The target is an SRPBCC family protein from Actinomycetota, possibly a single domain of it.

Target sequence: MVVVIEIVRQAHVDAPVDDVWAKVSDAVRAPEWFAFAERVEVRAGDGLGQLRTQHGRWGGKPAEVDQEVIAFEPGRLLAWRHVEERLNGKPAPKFAASTEFRIELAQEDGGTSVTLRSLQEPAGRVKGWLMKAFGAKDVAKAMETSLARLSGEELGQ

Starting nanobody, numbered sequentially along the chain: QVQLQESGGGLVQAGGSLRLSCAASERIFRLNGMGWFRQAPGREREFLAQIDSEDEIKYYAESVKDRTTISRDNAKNTVYLEMNNLNADDTGIYFCAAAENEFSTDEDEYTYWGQGTQVTVSS

Folding the sequences together gives this model.
């Protein structure tokens, strides 16, 4: 049995879609709002196919995620896949055959609807507590923090 | 006393959609991951989807993920399954179930089961 894990969070941001897009699509600005990232290093390219390394922390330890942008639709969709993950400088345990993250924008009355979506395909059979151990709740909480930072309390920091 | 009750089954044309509901007692709904299984005649019951109780993390069998949505309405203690683009292989009894673990595809981890609702897909 192959399972797909989907984690979704959505919020309204009181800003025009082009302003939100300018912020969320810029890797350098990720630390201003994106709770997963203390820094994002652009390694090559821009837009579709951009290669980047996201630096953050998992359980207080340095974590790095090499990413490739797989969708880039201005004002609407930014998506990347995880190429490689490292924890404390070493390859992280691989429990997912694939991981994709999406930032989806839609114009709405008075601002922008922002949706964060994570899609994982586990590498093997899925057991409930194994999925808990690999931080799905932490991903959901980090998404909530990120959206709160975007929704006007910290936008422009 | 009925703890989980499915509705919305019946006859559906191929290429159509199903929309199933599962009403649960508040205690079961609040404390459990809610899932859907199905069983075709002569086949093993198979996992379709689960949604957890706290974070709305959704789990789908890969074979149906592109045409299936699970959701929950906490105000009505109800979980929903929507499946589009049906074909004859989707014919079977659809079961709502609840598990104290946040997620499992193993039916033995599900403590509570509805009676099931028949879905029949015809051309």
């Amino acid at each position: 049995m192959v399972v797909v894990i989907e984690i979704v969070r959505q919020a309204h941001v009181d800003a025009p879609v082009d302003d939100v897009w300018a912020k969320v699509s810029d890797a350098v600005r990720a630390p201003e709002w994106f709770a997963f990232a203390e820094r994002v290093e652009v390694r090559a390219g821009d837009g579709l196919g951009q290669l980047r390394t996201q630096h953050g922390r998992w359980g207080g330890k340095p974590a790095e995620v090499d990413q490739e942008v797989i969708a880039f639709e201005p004002g609407r969709l930014l998506a990347w896949r995880h190429v490689e993950e490292r924890l404390n400088g070493k390859p992280a345990p691989k429990f997912a055959a694939s991981t994709e993250f999406r930032i989806e924008l839609a114009q709405e009355d008075g601002g922008t609807s922002v949706t964060l979506r994570s899609l994982q395909e586990p590498a093997g059979r899925v057991k409930g507590w194994l999925m808990k151990a690999f931080g799905a709740k932490d991903v959901a909480k980090a998404m909530e923090t990120s959206l709160a930072r975007l929704s006007g309390e910290e936008l422009g920091q | 006393q009925v703890q989980l009750q499915e509705s919305g089954g019946g006859l559906v044309q191929a290429g159509g959609s199903l929309r199933l509901s599962c009403a649960a007692s508040e205690r079961i709904f609040r404390l459990n991951g809610m899932g859907w299984f199905r069983q075709a005649p002569g086949r093993e019951r198979e996992f379709l989807a689960q949604i957890d109780s706290e974070d709305e993390i959704k789990y789908y069998a890969e074979s149906v993920k592109d045409r299936t949505t699970i959701s929950r309405d906490n105000a009505k203690n109800t979980v929903y399954l929507e499946m589009n683009n049906l074909n004859a292989d989707d014919t079977g009894i659809y079961f709502c179930a609840a598990a104290e673990n946040e997620f499992s595809t193993d039916e033995d981890e599900y403590t509570y089961w509805g009676q099931g609702t028949q879905v029949t897909v015809s051309s």

All structures and binding outcomes here are computed predictions rather than experimental measurements.

## Variant 1: E102D/S104D

Both mutations lie in the binder's CDR3. E102 packs against target K132 and forms a salt bridge with it, while S104 has no steady contact. Bearing E102D/S104D, the binder is predicted to bind more strongly, and this variant becomes the parent.

D102 now rests against target W129, and D104 grazes target R125. The added negative charge may suit this basic patch, but neither mutation is tested alone.

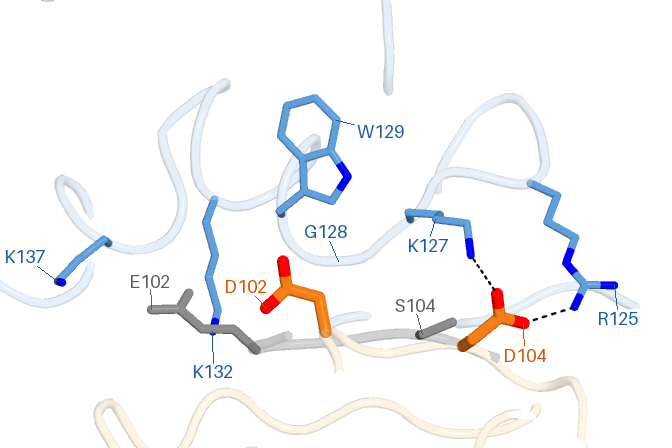
E102D/S104D near target R125, W129 and K132, with old side chains gray, new ones orange and target residues blue. The close-ups each come from a single predicted structure, whose polar contacts are dashed; the text goes by what most predictions agree on, which may be fewer bonds.

## Variant 2: D52I/D55E/D102N

In the parent's CDR2, D52 forms a salt bridge with target K132, and D55 hydrogen-bonds through backbone to target R9. D102 touches target W129. The predicted call on D52I/D55E/D102N is sharply reduced binding, so the parent stays.

No reliable pose emerges. Removing two carboxylates near a lysine-bearing surface is a plausible cause.

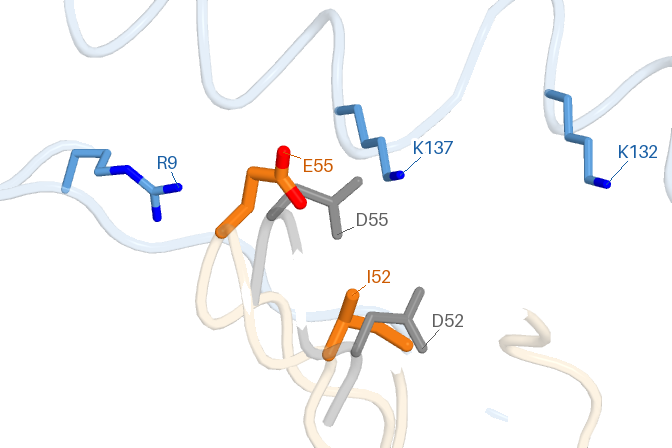
D55E and D52I with target R9, K132 and K137.

## Variant 3: F103W/T105V

In CDR3, F103 packs against target V3 and G128 and shares a backbone hydrogen bond with G128. T105 touches target M1. What F103W/T105V produces is weaker predicted binding, and the pair is dropped.

Both new side chains meet target W129, and V105 keeps target M1, but position 103 leaves V3 and G128. The loop seems to have slipped from its seat, through either mutation or both.

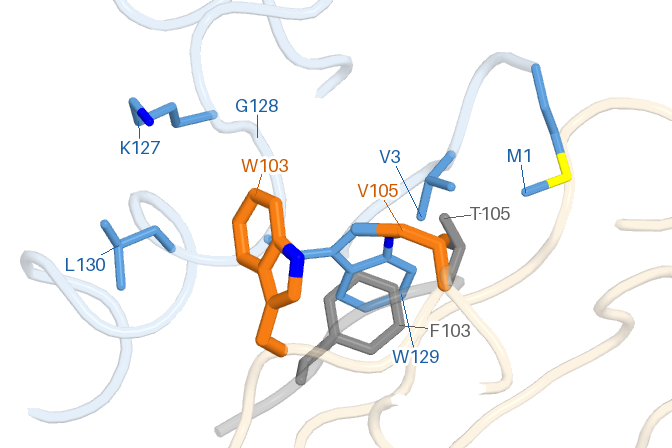
F103W/T105V, with the old binder laid onto the new pose, near target M1, V3, G128 and W129.

## Variant 4: S53I/F103W

S53, in CDR2, has no steady partner, and F103 sits on target V3 and G128. With S53I/F103W, the binder is expected to bind more strongly, making this the new parent.

W103 keeps the old contacts, backbone bond included, and reaches target K127, although binder Y59 loses target V3. Tryptophan can therefore fit, which casts suspicion on T105V in variant 3. I53 makes no steady contact, so any contribution from it is probably indirect.

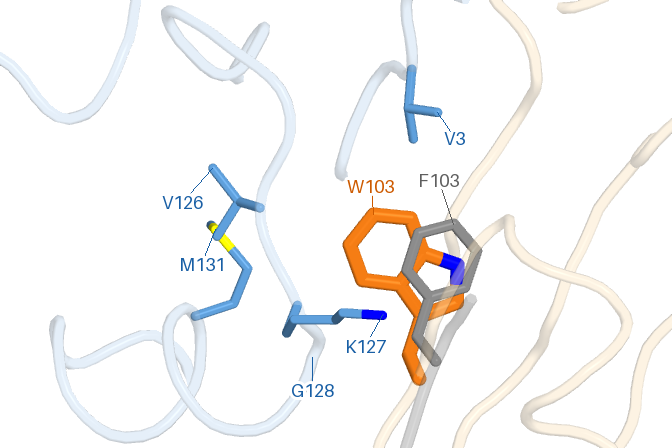
F103W beside target V3, K127 and G128.

## Variant 5: I57N/Y59W

These CDR2 residues cover a nonpolar patch: I57 lies against target I7 and A136, and Y59 against target I5. For I57N/Y59W, the prediction is a large loss of binding, and the parent is kept.

The complex cannot be modelled with confidence. Asparagine puts a polar amide on a greasy surface, and tryptophan may crowd the neighbouring site.

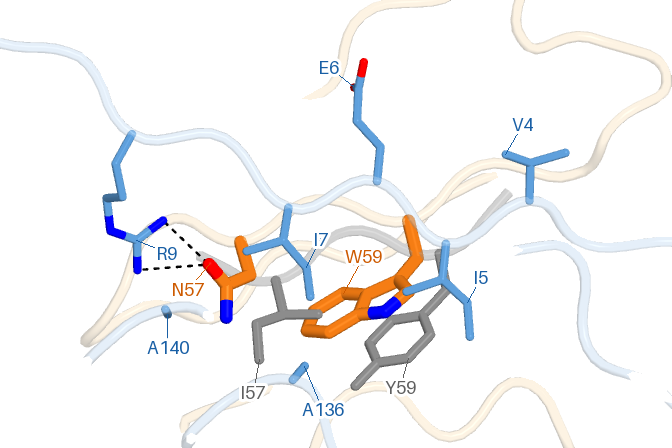
I57N/Y59W with target I5, I7 and A136.

## Variant 6: W103Y/D104N

The parent's W103 covers target V3, K127 and G128, and D104 now forms a salt bridge with target K127. W103Y/D104N leaves predicted binding about the same and is not carried forward.

Y103 holds target V3 and G128, backbone bond included, and touches V126. N104 has no steady partner. Elsewhere, binder F47 gains target M1 while D102 loses target W129. Another aromatic ring apparently serves at 103, and the salt bridge from 104 seems dispensable.

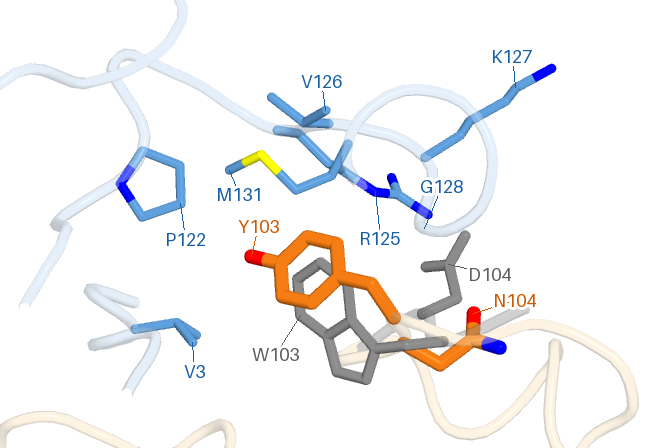
W103Y/D104N near target V3, V126, K127 and G128.

## Variant 7: D52N/I57Y/Y59W

In this parent, D52 only brushes target K132, I57 contacts target I7 and A136, and Y59 contacts target I5. Carrying D52N/I57Y/Y59W, the binder is predicted to bind far less strongly, so the parent stands.

There is no trustworthy pose to inspect. Two enlarged side chains may keep CDR2 from lying against the target's strand, and the lost charge at 52 could also matter.

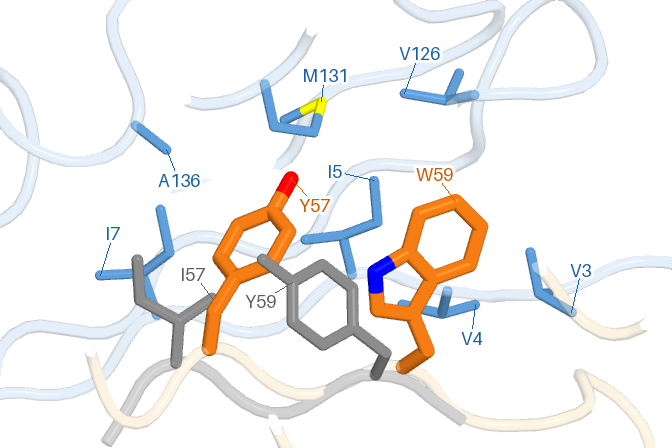
I57Y and Y59W near target I5, I7 and A136.

## Variant 8: D52W/T105L

Both old residues make only glancing contacts, D52 with target K132 and T105 with target M1, V3 and R125. The computed verdict on D52W/T105L is much weaker binding, and both are discarded.

W52 packs against target K132 and L105 against target V3, while binder F47 and Y59 pick up target M1 and V3, respectively. However, W103 loses its packing on target V3 and G128. The extra bulk probably displaces a more valuable contact than any it adds.

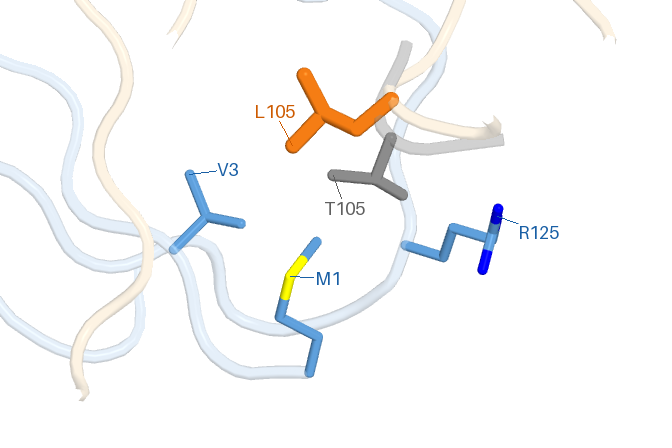
T105L beside target M1, V3 and R125.

## Variant 9: D52T/N101I/D104N

D52 lightly touches target K132, N101 in CDR3 has no steady partner, and D104 pairs with target K127. What D52T/N101I/D104N yields is weaker predicted binding, leaving the parent in place.

None of the new residues contacts the target steadily. Binder Y59 regains target V3, but W103 loses it, and D102 loses target W129. Since D104N was tolerated in variant 6, D52T or N101I is the likelier cause, perhaps by unsettling CDR3.

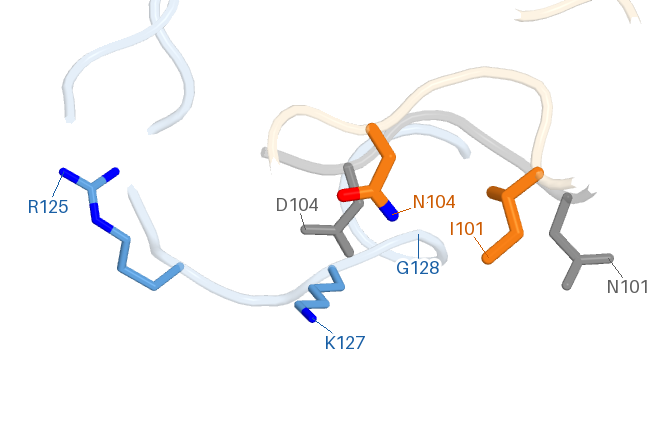
D104N and N101I near target R125, K127 and G128.

## Variant 10: I57F/Y59Q/D106E

I57 and Y59 cover target I7, A136 and I5, while D106 in CDR3 skims target R125. Bearing I57F/Y59Q/D106E, the binder is expected to bind much less strongly, and the parent is retained.

The modelled placement is too uncertain to read. Phenylalanine may be too large for position 57, and glutamine offers target I5 less nonpolar surface than tyrosine does.

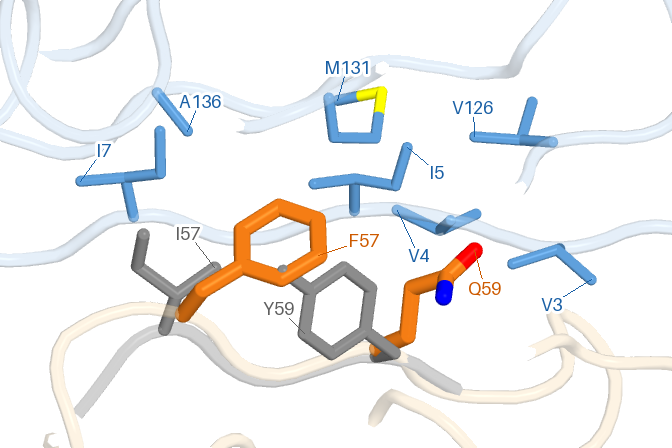
I57F and Y59Q with target I5, I7 and A136.

## Variant 11: D55Q/D102V

D55 has its backbone bond to target R9 and packs against target K137. In this parent, D102 contacts target G128, W129 and K132, with a hydrogen bond to the W129 backbone and a salt bridge to K132. The predicted call on D55Q/D102V is greatly reduced binding, so neither is adopted.

Q55 preserves the old contacts, whereas V102 has no steady ones. Binder E62 also loses target V4, and target V3 passes from binder W103 to Y59. Valine can make neither of the aspartate's polar interactions, a likely explanation, though the lost charge at 55 may contribute.

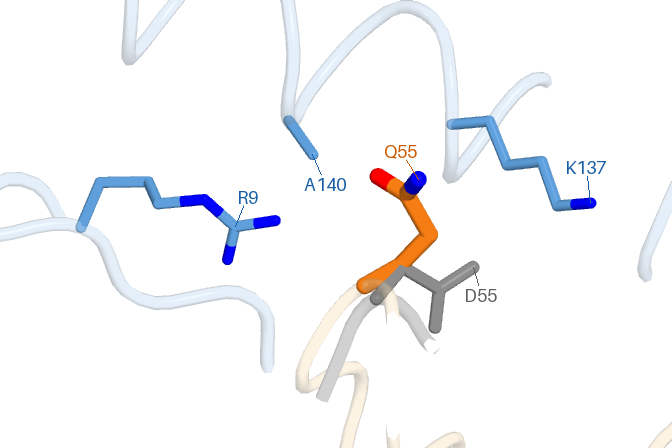
D55Q with target R9 and K137.

## Variant 12: K58L/W103F/D104S

K58, in CDR2, pairs backbone to backbone with target E6. W103 sits on target V3, K127 and G128, and D104 forms a salt bridge with K127. What K58L/W103F/D104S produces is tighter predicted binding, and it becomes the parent.

L58 keeps the backbone bond and adds packing against target E6. The other two mutations restore starting residues: F103 holds target V3 and G128, and S104 has no steady contact. Leucine's packing plausibly helps, though it is not isolated, and the contacts with target K127 appear expendable.

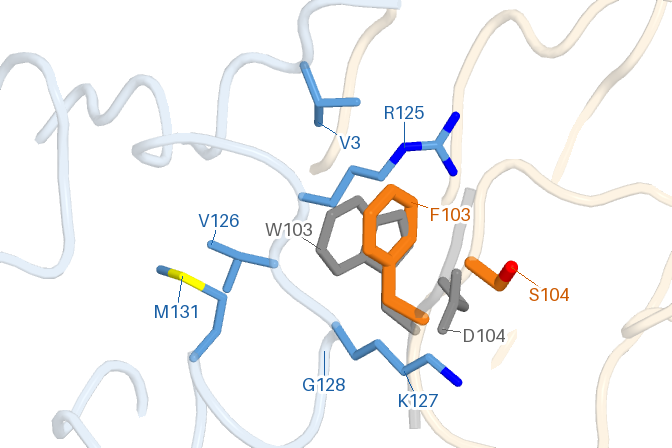
W103F and D104S near target V3, K127 and G128.

## Variant 13: L58I/F103W

L58 packs on target E6 and bonds to its backbone, while F103 does the same with target G128 and also touches V3. With L58I/F103W, the binder is predicted to bind far less strongly, and the parent is unchanged.

No dependable pose is found. W103 was accommodated in an earlier parent, which makes L58I the stronger suspect. Isoleucine branches closer to the backbone than leucine and may fit poorly here.

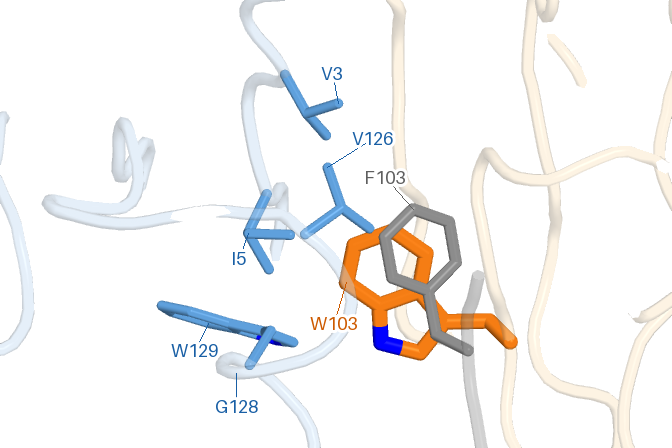
F103W beside target V3, G128 and W129.

## Variant 14: I57L/L58V

I57 faces target I7 and A136, and its neighbour L58 lies along target E6. For I57L/L58V, the computed result is a steep fall in binding, so the pair is set aside.

Although both mutations are conservative, the binder has no convincing placement. Valine shares isoleucine's early branching, echoing variant 13, and leucine changes the shape presented at 57. Hydrophobicity alone seems insufficient.

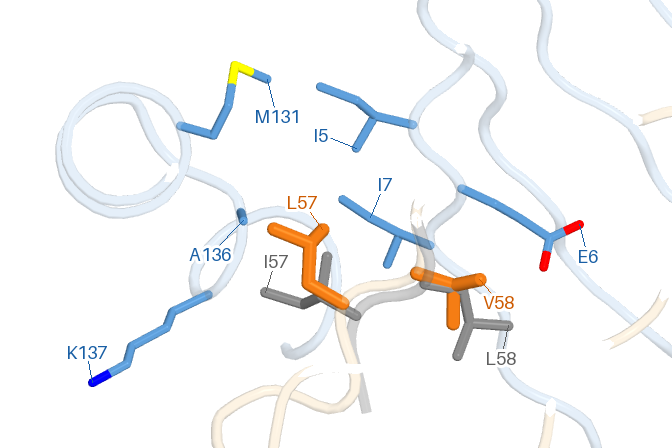
I57L/L58V with target E6, I7 and A136.

## Variant 15: I57V/D102V

I57 spans target I7 and A136. D102 packs against target G128 and W129 and makes polar bonds to the W129 backbone and K132. I57V/D102V gives weaker predicted binding, and the parent remains.

V57 touches target I7 but no longer A136, consistent with being one carbon shorter. V102 keeps only packing against target W129. Either loss could explain the decline.

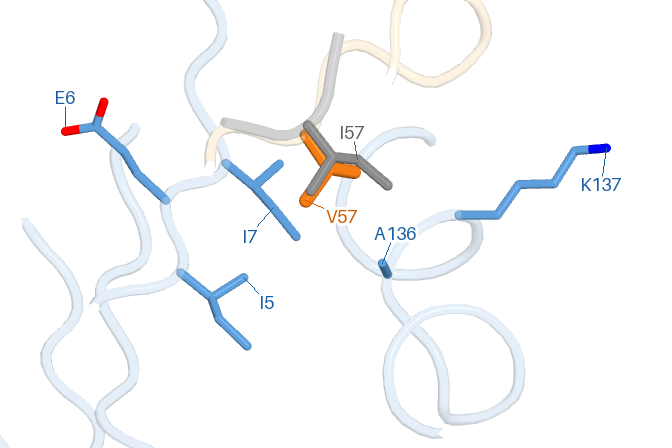
I57V beside target I7 and A136.

## Variant 16: L58Y/Y59L

L58 contacts target E6, and Y59 rests on target V3 and I5. Bearing L58Y/Y59L, the binder is expected to bind less strongly, so these mutations go no further.

Y58 keeps the backbone bond but loses the packing on target E6. L59 retains the old partners and adds target V126. Binder D106 and E109 gain salt bridges to target R125 and K127, respectively, and target V3 passes from binder F103 to T105. The new contacts apparently fail to offset the packing lost at 58 and 103.

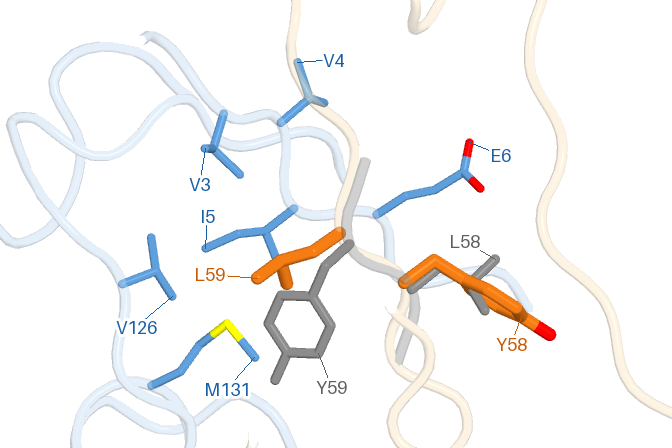
Y59L and L58Y near target V3, I5, E6 and V126.

## Variant 17: L58H/F103L

L58 lies against target E6, and F103 against target V3 and G128. The predicted call on L58H/F103L is reduced binding, and the parent is kept.

H58 preserves the old contacts and adds a hydrogen bond to target E6, but binder K65 loses its salt bridge to that residue. L103 still touches target G128, without the backbone bond or the V3 contact, and binder D102 comes away from G128. Histidine may merely compete with K65, while leucine seems unable to replace the ring.

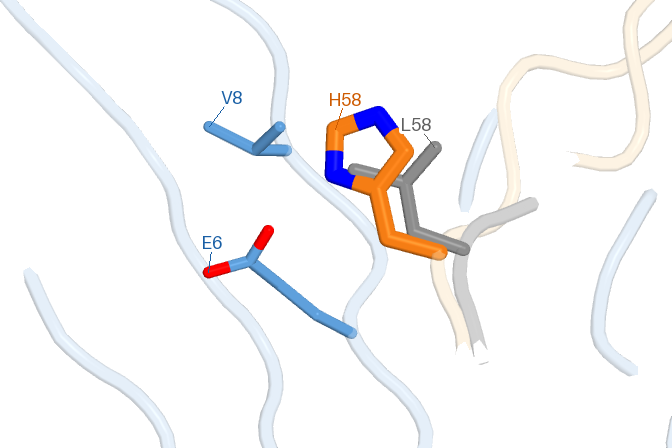
L58H with target E6 and V8.

## Variant 18: I57Y/F103N

I57 packs against target I7 and A136, and F103 against target V3 and G128. What I57Y/F103N produces is far weaker predicted binding, and it is not adopted.

The pose is too doubtful to assign contacts. Tyrosine probably overfills one nonpolar site while the small, polar asparagine underfills the other.

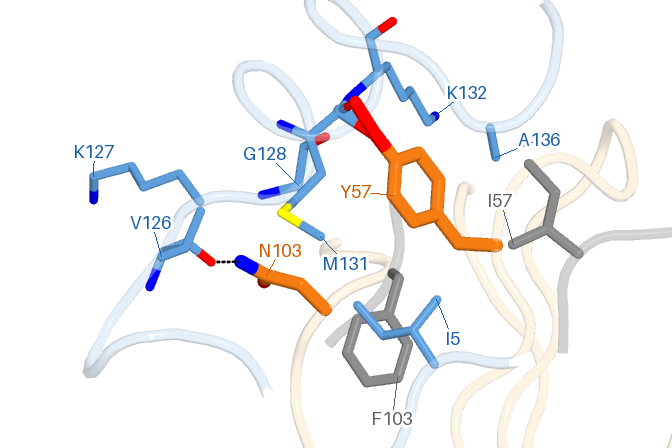
I57Y/F103N near target I5, G128 and A136.

## What the predictions favor

The best design is variant 12, which differs from the start by S53I/K58L/E102D. Its predicted binding is far better than the starting design's, with moderate confidence in the modelled interface.

Final sequence: QVQLQESGGGLVQAGGSLRLSCAASERIFRLNGMGWFRQAPGREREFLAQIDIEDEILYYAESVKDRTTISRDNAKNTVYLEMNNLNADDTGIYFCAAAENDFSTDEDEYTYWGQGTQVTVSS

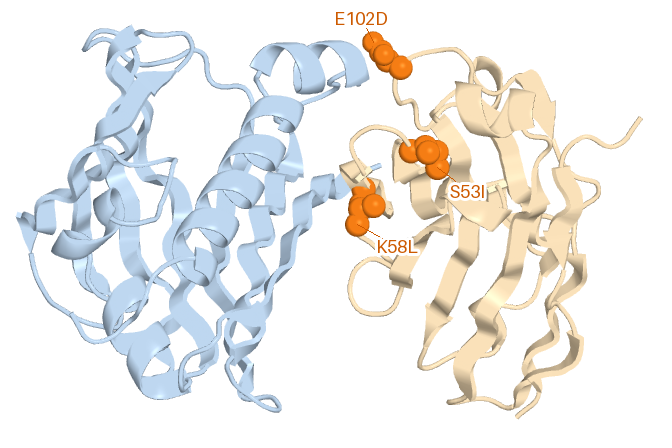
The final complex, with the target pale blue, the binder pale orange and side chains that differ from the start as orange spheres.

The predictions favor a binder that runs along the target's first strand, with L58, Y60 and E62 bonding backbone to backbone with target E6, V4 and V2, respectively. Binder K65 adds a salt bridge to target E6, and D55 meets target R9 and K137. Isoleucine is preferred at 57, covering target I7 and A136, leucine at 58, and tyrosine at 59, over target V3 and I5.

In CDR3, the models favor aspartate at 102, engaging target K132 and the W129 backbone, and an aromatic ring at 103, seated on target V3 and G128. Position 104 appears not to need a charge.

Because mutations came in groups, the cautions are inferences. The predictions argue against replacing I57, D52 or D55, putting isoleucine or valine at 58, or removing the acid at 102. They also disfavor tryptophan at 59, larger nonpolar residues in place of T105, and new peripheral contacts that cost the ring at 103 its seat.